Substitutions in an antibody Fv designed against YukD

The target is YukD from Eubacteriales: MEKILAEISVPAIGKSYDVFLPKSITVAQAIRMLNQVFEGLNTEYFKDASEMFLCDKDNGVIYNPEEQIWETRITNGSKLLLI

The starting Fv, numbered sequentially along each chain, is: VH: QVQLQQPGAEVVKPGASVRLSCKASGYTFTSYYMNWVKQRPGQGLEWIGNINPGNGNTNHNEKFKSKATLTADTSSSTAYMQLSSLTSDDSAVYYCARLRRGAQALDYWGQGTTLTVSS VL: DVQMTQSPASLSVSVGETVTITCRASENVDMLLAWYQQKQGKSPQLLVYAAQILFAGVPSRFSGSGSGTQYSLKINSLQSEDFGSYYCQHGLKRPPTFGSGTKLEIK

The predicted pose of the binder on its target:
Amino acid sequence: MEKILAEISVPAIGKSYDVFLPKSITVAQAIRMLNQVFEGLNTEYFKDASEMFLCDKDNGVIYNPEEQIWETRITNGSKLLLI
Amino acid sequence: QVQLQQPGAEVVKPGASVRLSCKASGYTFTSYYMNWVKQRPGQGLEWIGNINPGNGNTNHNEKFKSKATLTADTSSSTAYMQLSSLTSDDSAVYYCARLRRGAQALDYWGQGTTLTVSS
Amino acid sequence: DVQMTQSPASLSVSVGETVTITCRASENVDMLLAWYQQKQGKSPQLLVYAAQILFAGVPSRFSGSGSGTQYSLKINSLQSEDFGSYYCQHGLKRPPTFGSGTKLEIK
């Protein structure tokens, strides 16, 4: 499965992580995967019931949750916010 | 329906302590930080601190670290803020508000408790 | 602490006009910017979070924008129920801080 390497900043934890994202999943699926990963690290991170978004850290564009990663401008080296 | 219930008013004497309460309902109390915000008459909003009711962890604005003690009672779904050594500068409206953690915004607010410190 | 400079401090406008309120952070706040409405005698209520996302039940005439250090709240076709005070707030660093507020008065 083709993947891209992105830097994910997570304000709820106050940290950034380098994460591989499969190109063939949707943005919504990537968000669910990231939440599971961060919960699994047994950090102080809570998964609240609130809707979360993935956006470009530099220009603030919120990625469409229905698009697959390859359909977006997300690529290797992208800097993203999970908010 | 998320609700945060606070007493409407408290009157206390200078030098005393007071414990303000915030009773939560309509959501899982231990899953969200509870925040406290001060608003003096005719002035803006100041963040005091917050508590994770699930593990008791607290964070404070340095300005309020010696003034405010934050606790939570999970059995009653109630957050508490104790303010000590009260002066007239402590007269204000105090809100509790729930943290929307991903976005770091305060999505639901209590109605506020008006604290009057008067001799 | 991050300083939040909000302008204007007050504004008198007529129903139906479009209003823009601005908020400048002293450093980058990475889109972690919220807007609150506080009507007289009431608690603040969340309008916008993550700079541009409307909270549940907020009318579409409200919109947020900006990135980095510069953010705006826009109210299209102002309604009489929109009067009150508006505050921005960043959530990136501790302590989160609020702007000084904008009082919106209806002519």

All structures and outcomes here are computed, with verdicts drawn from predicted interface scores instead of measured affinities.

1. Heavy p.Tyr32Gly + heavy p.Asp107Asn + light p.Gln52Asn is expected to be a far weaker binder than the starting design, which remains the running best. Originally, heavy Tyr32 rests on target Asp48, while light Gln52 hydrogen-bonds to the backbone of target Gly60 and lies against Ile62. Heavy Asp107 has no consistent partner. The mutant cannot be placed reliably, so losing the ring and shortening the amide side chain are only plausible causes.

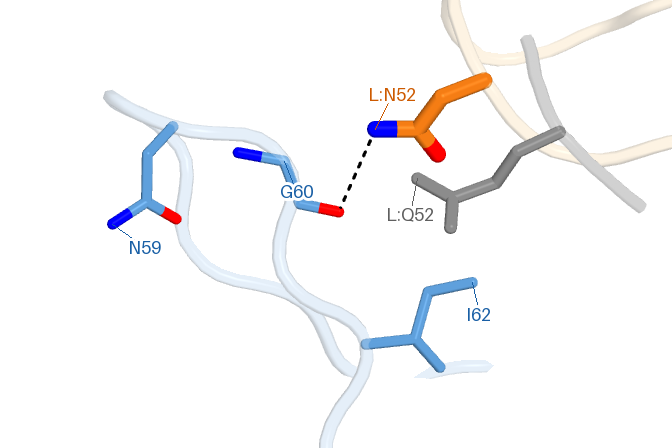
Light p.Gln52Asn near target Asn59, Gly60 and Ile62, with the old side chain gray, the new one orange and target residues blue. Each close-up shows one of several predicted models, with close polar atoms joined by dashes; a bond that most other predictions lack is treated as absent in the text.

2. Heavy p.Tyr32Val + light p.Asp30Thr + light p.Ile53Glu is computed to be highly unfavorable. In the running best, light Asp30 meets target Leu81 and light Ile53 covers target Phe53 and Ile62. A carboxylate on that nonpolar patch could be costly, as could removing the heavy Tyr32 ring, but no dependable model emerges to check either idea.

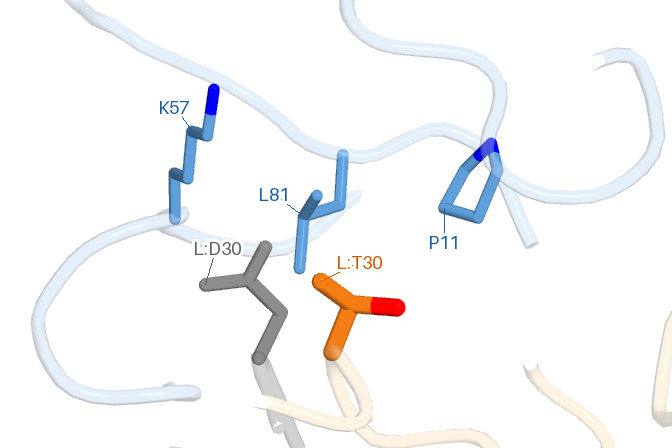
Light p.Asp30Thr beside target Pro11, Lys57 and Leu81.

3. Heavy p.Gly102Leu + heavy p.Ala103Ser + light p.Leu32Ile scores about level with the running best and is not kept. Where glycine only grazes the target, heavy Leu102 in CDR-H3 settles among target Tyr45, Phe46, Met52, Leu82 and Ile83. Heavy Tyr32 also gains a hydrogen bond to target Glu51. However, light residue 32 loses target Ile83 and heavy Arg101 loses target Ala12, so gains and losses may cancel.

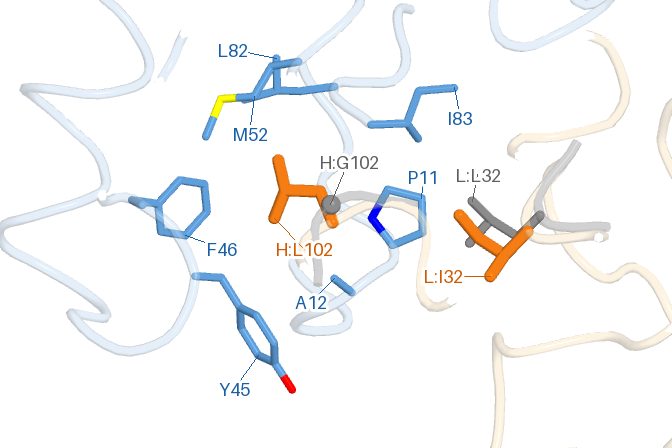
Heavy p.Gly102Leu and light p.Leu32Ile with target Pro11, Tyr45, Phe46, Met52 and Ile83.

4. Heavy p.Asn57Ile + heavy p.Gly102Ala + light p.Asp30Glu leaves predicted binding essentially unchanged, and the running best stands. Heavy Ala102 reaches target Met52 and Ile83, and the longer light Glu30 forms a salt bridge with target Lys57. Isoleucine cannot keep the hydrogen bond from heavy Asn57 to target Glu44, which perhaps offsets these additions.

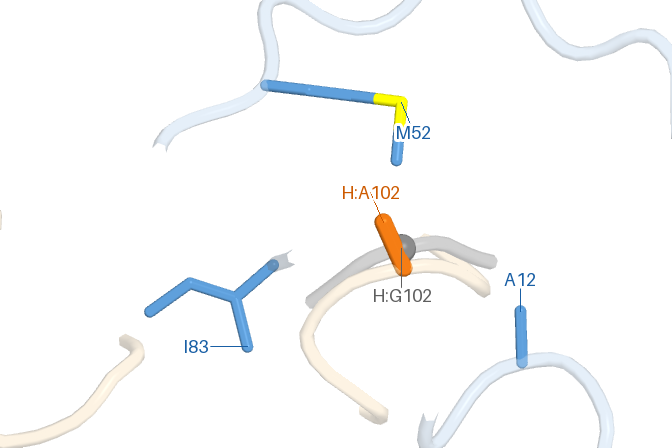
Heavy p.Gly102Ala near target Ala12, Met52 and Ile83.

5. Heavy p.Tyr33Asn + light p.Asp30Gly + light p.Met31Tyr is predicted to bind much more weakly. Heavy Tyr33 ordinarily hydrogen-bonds to target Glu44 and leans on Phe46, and light Met31 fits against target Gly60 and Leu81. Asparagine may be too short for the first role and tyrosine too bulky for the second, although the mutant's binding arrangement is uncertain.

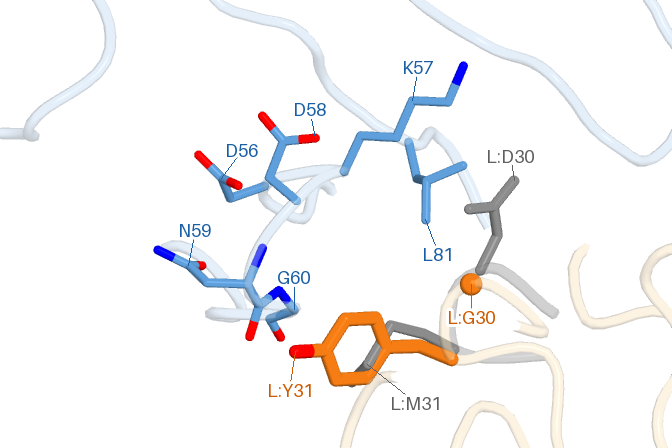
Light p.Met31Tyr and light p.Asp30Gly beside target Asp56 through Gly60 and Leu81.

6. Heavy p.Asn57Asp + heavy p.Arg100Trp + light p.Leu32Pro is far inferior by the score and yields no trustworthy complex. Aspartate would put a negative charge beside target Glu44, and tryptophan a rigid ring where heavy Arg100 meets target Ser50. Proline could distort CDR-L1 where light Leu32 touches target Pro11 and Ile83. Any of these might be responsible.

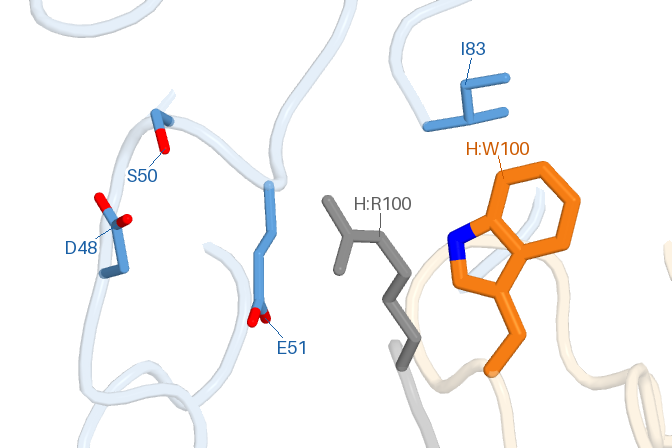
Heavy p.Arg100Trp with target Asp48, Ser50, Glu51 and Ile83.

7. Light p.Asp30Gly + light p.Tyr49Asn + light p.Gln52Asn is expected to hurt greatly. Each substitution shrinks a contacting side chain, including the framework residue light Tyr49, which sits against target Phe53. The light chain may lose its hold on target Phe53, Gly60, Ile62 and Leu81, but the modelled placement is too doubtful to confirm this.

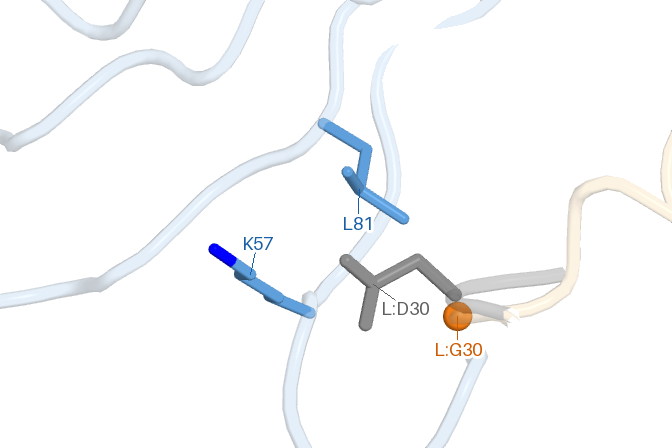
Light p.Asp30Gly, laid onto the earlier design's pose, near target Lys57 and Leu81.

8. Heavy p.Tyr32Asn + heavy p.Asn57Tyr + heavy p.Arg101Glu is computed to be strongly unfavorable. Heavy Arg101 lies along target Ala12, Tyr45 and Phe46 in the running best. With target Glu44 and Asp48 in the same loop as those aromatics, reversing the charge may bring repulsion. The other substitutions alter existing partners of these acids, and no reliable structure separates the effects.

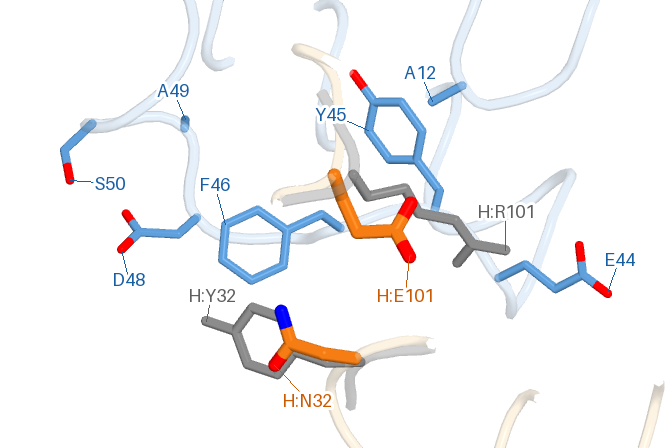
Heavy p.Arg101Glu and heavy p.Tyr32Asn with target Ala12, Glu44, Tyr45, Phe46 and Asp48.

9. Heavy p.Ser31Tyr + light p.Met31Thr + light p.Ile53Phe is expected to be a much weaker binder. Heavy Ser31 only brushes target Phe46, and light Ile53 already fits against target Phe53 and Ile62. Rings could crowd these sites, while threonine may fall short of target Gly60 and Leu81. The new contacts cannot be assigned with confidence.

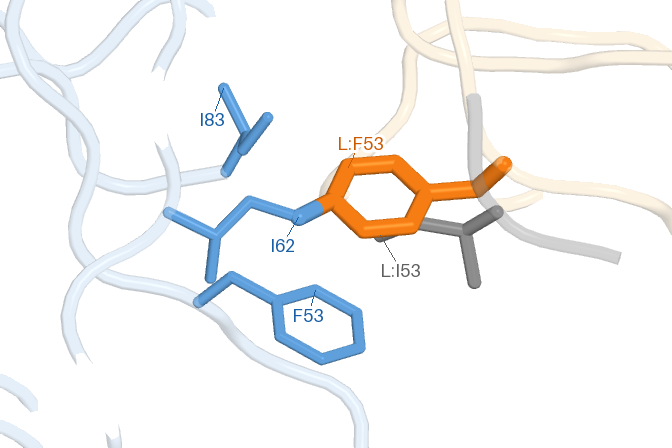
Light p.Ile53Phe near target Phe53, Ile62 and Ile83.

10. With heavy p.Tyr32Met + heavy p.Tyr33Asn + heavy p.Gln104Ile, the Fv is predicted to bind far more weakly. The mutant gives up the CDR-H1 rings that meet target Glu44, Phe46 and Asp48, along with the glutamine resting on target Pro11. It has no dependable docking geometry, so each substitution's share is unknown.

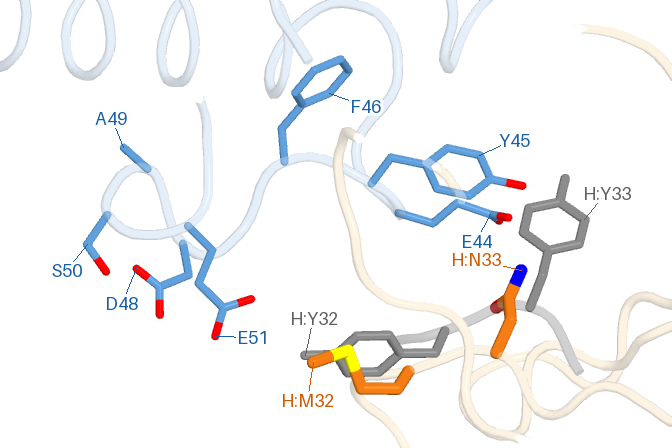
Heavy p.Tyr32Met and heavy p.Tyr33Asn beside target Glu44, Phe46, Asp48 and Glu51.

11. Heavy p.Tyr33Arg + heavy p.Arg101Tyr + light p.Ile53Val is expected to be a stronger binder and becomes the running best. Heavy Tyr101 keeps the arginine's partners, extends to target Lys47 and Asp48, hydrogen-bonds to the target Phe46 backbone, and bonds through its own backbone to Asp48. Light Asp30 gains a salt bridge with target Lys57, and light Leu92 reaches target Pro11. Heavy Arg33 retains target Phe46 and light Val53 retains target Phe53. The gains apparently outweigh losing the hydrogen bonds from heavy positions 33 and 57 to target Glu44, and the contact from light position 53 to target Ile62.

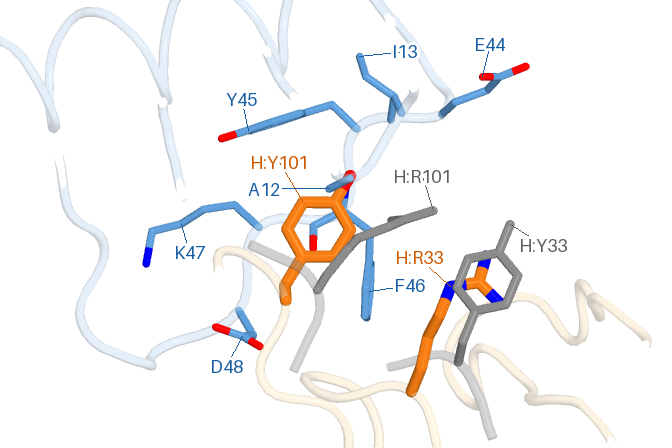
Heavy p.Arg101Tyr and heavy p.Tyr33Arg with target Ala12 and Glu44 through Asp48.

12. Heavy p.Asn52Tyr + heavy p.Ala103Ser + light p.Gln52Ala is inferior by the score to the new running best and is dropped. Light Ala52 cannot make the hydrogen bond to the target Gly60 backbone and scarcely reaches Ile62. Heavy residue 52 shifts from target Phe46 to Glu44, which also picks up heavy Arg33 and Asn55, while heavy residue 103 still just skims target Ile83. Heavy Tyr101 loses its bond to the target Phe46 backbone. The lost backbone bonds may matter more than the gains around Glu44.

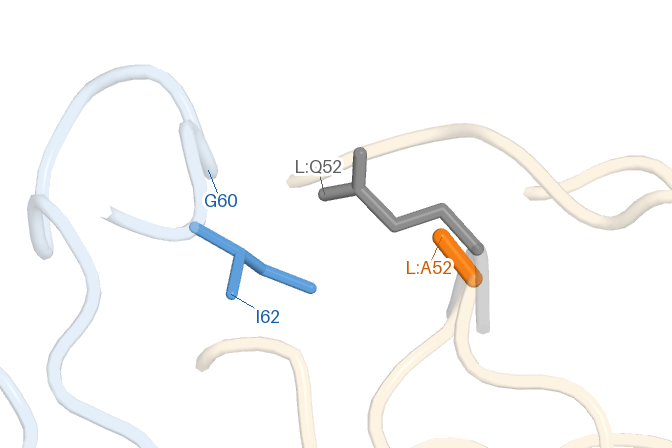
Light p.Gln52Ala beside target Gly60 and Ile62.

13. Heavy p.Asn52Tyr + heavy p.Tyr101Arg + heavy p.Gly102Leu is predicted to bind more tightly and is carried forward as the running best. Heavy Leu102 fills the hydrophobic site formed by target Tyr45, Phe46, Met52, Leu82 and Ile83. The restored heavy Arg101 trades the tyrosine's hydrogen bonds for a salt bridge with target Glu51, and heavy Tyr32 leaves target Asp48 to hydrogen-bond to Glu51 too. Heavy Tyr52 and Arg33 press against target Glu44, although light Asp30 loses its salt bridge. Burying leucine probably contributes, but it also appears in the neutral mutant 3, as heavy Tyr52 does in the inferior mutant 12, so the credit belongs to the combination.

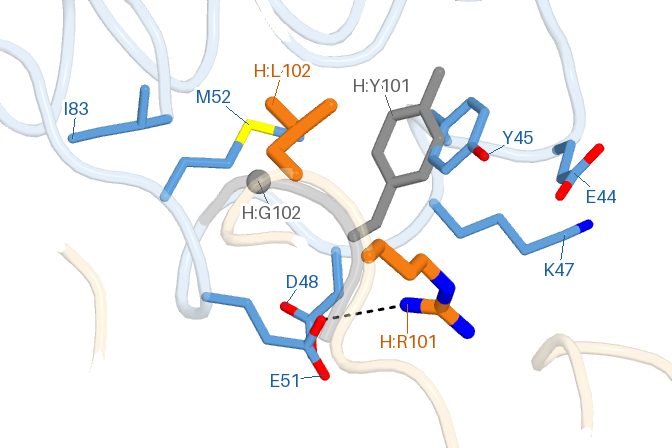
Heavy p.Tyr101Arg and heavy p.Gly102Leu with target Tyr45, Lys47, Glu51, Met52 and Ile83.

14. Heavy p.Leu99Pro + heavy p.Arg101Phe + light p.Tyr49Phe is expected to hurt severely. Heavy Phe101 still lies on target Tyr45 and Lys47 but cannot pair with Glu51, which also loses its bond from heavy Tyr32. Light Phe49 preserves the contact with target Phe53. Abandoning Glu51 is a likely cause, though heavy Pro99 loses a faint touch on target Tyr45 and might also bend CDR-H3.

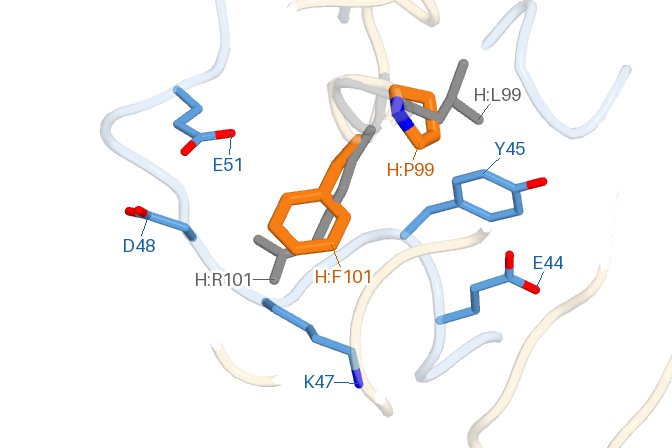
Heavy p.Arg101Phe and heavy p.Leu99Pro near target Tyr45, Lys47 and Glu51.

15. Heavy p.Tyr32Glu + heavy p.Arg101Ser + heavy p.Leu102Phe is computed to be very unfavorable. New salt bridges join heavy Glu32 to target Lys47 and heavy Arg100 to target Glu51, and heavy Phe102 additionally reaches target Val10 and Ala12. Yet heavy positions 32 and 101 release Glu51, heavy Ser31 leaves Lys47, and light Tyr49 leaves target Phe53. The replacement pairings may be poorer, or the larger ring may displace its neighbors.

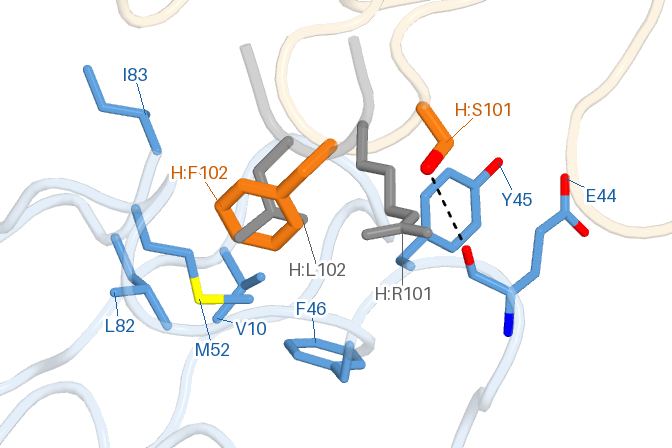
Heavy p.Leu102Phe and heavy p.Arg101Ser with target Val10, Tyr45, Phe46, Met52 and Leu82.

16. Heavy p.Arg33Ala + heavy p.Tyr52Asn + light p.Leu32Val is far inferior by the score. In the running best, heavy Arg33 forms a salt bridge with target Glu44 and heavy Tyr52 lies against that glutamate, while light Leu32 spans target Pro11 and Ile83. Smaller side chains could loosen both regions, though the mutant's position on YukD is too uncertain to tell.

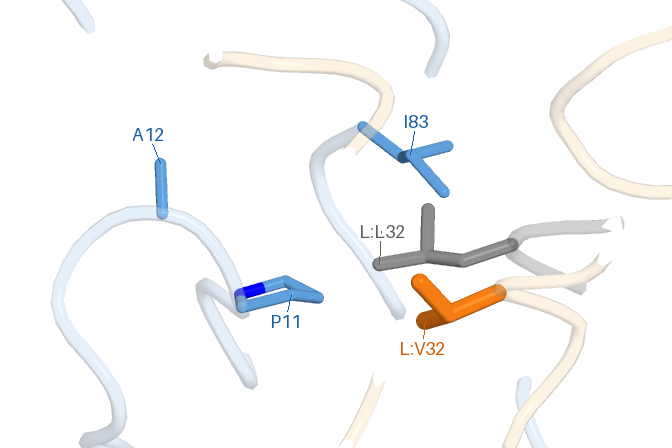
Light p.Leu32Val beside target Pro11, Ala12 and Ile83.

17. Heavy p.Leu102Phe + heavy p.Ala103Gly + light p.Asp30Asn is predicted to bind much more weakly. Heavy Phe102 gains target Ala12 but loses Leu82, heavy residue 103 stays marginal, and light Asn30 keeps target Leu81 but not Pro11. Although unchanged themselves, heavy Tyr32 and Arg101 lose their bonds to target Glu51. This suggests that the larger ring or the more flexible glycine shifts CDR-H3.

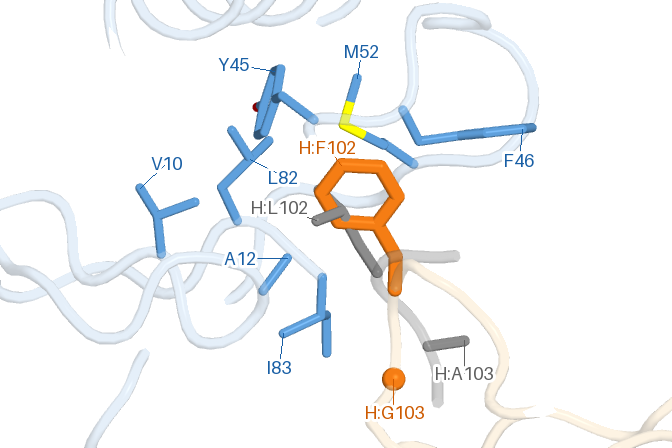
Heavy p.Leu102Phe and heavy p.Ala103Gly with target Ala12, Tyr45, Phe46, Met52, Leu82 and Ile83.

The overall best is mutant 13, which has a confidently modelled interface and is predicted to bind far more tightly than the start. It carries heavy p.Tyr33Arg + heavy p.Asn52Tyr + heavy p.Gly102Leu + light p.Ile53Val: VH: QVQLQQPGAEVVKPGASVRLSCKASGYTFTSYRMNWVKQRPGQGLEWIGNIYPGNGNTNHNEKFKSKATLTADTSSSTAYMQLSSLTSDDSAVYYCARLRRLAQALDYWGQGTTLTVSS VL: DVQMTQSPASLSVSVGETVTITCRASENVDMLLAWYQQKQGKSPQLLVYAAQVLFAGVPSRFSGSGSGTQYSLKINSLQSEDFGSYYCQHGLKRPPTFGSGTKLEIK

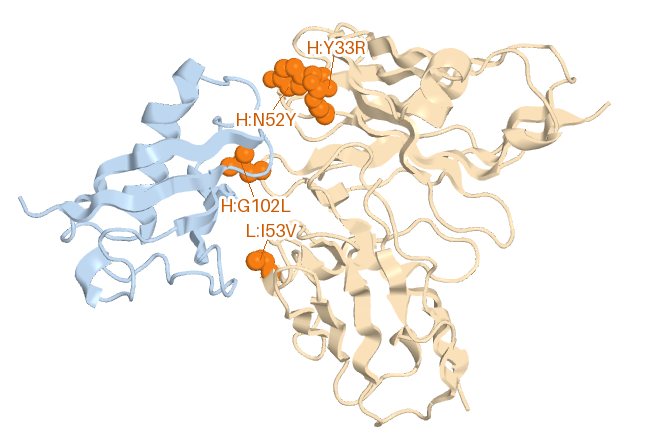
The whole final complex, with YukD pale blue, the Fv pale orange and side chains that differ from the start as orange spheres.

Against YukD, the predictions favor a hydrophobic anchor flanked by partners for the target's glutamates. Since every mutant combines substitutions, the preferences at single positions are inferences. Leucine suits heavy 102, among target Tyr45, Phe46, Met52, Leu82 and Ile83. Around it, the favored arrangement has heavy Arg101 and Tyr32 bonding to target Glu51, and heavy Arg33 and Tyr52 holding target Glu44. Tyrosine also serves at heavy 101 when glycine follows it.

On the light chain, the predictions favor keeping Gln52 to reach the target Gly60 backbone, nonpolar Met31 and Leu32 over target Leu81, Pro11 and Ile83, and Tyr49 with valine or isoleucine at 53 against target Phe53. They disfavor combinations that put phenylalanine at heavy 102, remove heavy Tyr32, shrink heavy 33 or light 52, place an acid at heavy 101 or light 53, or introduce proline into the contacting loops. Extra contacts alone are not enough, especially when the existing bonds to target Glu51 are lost.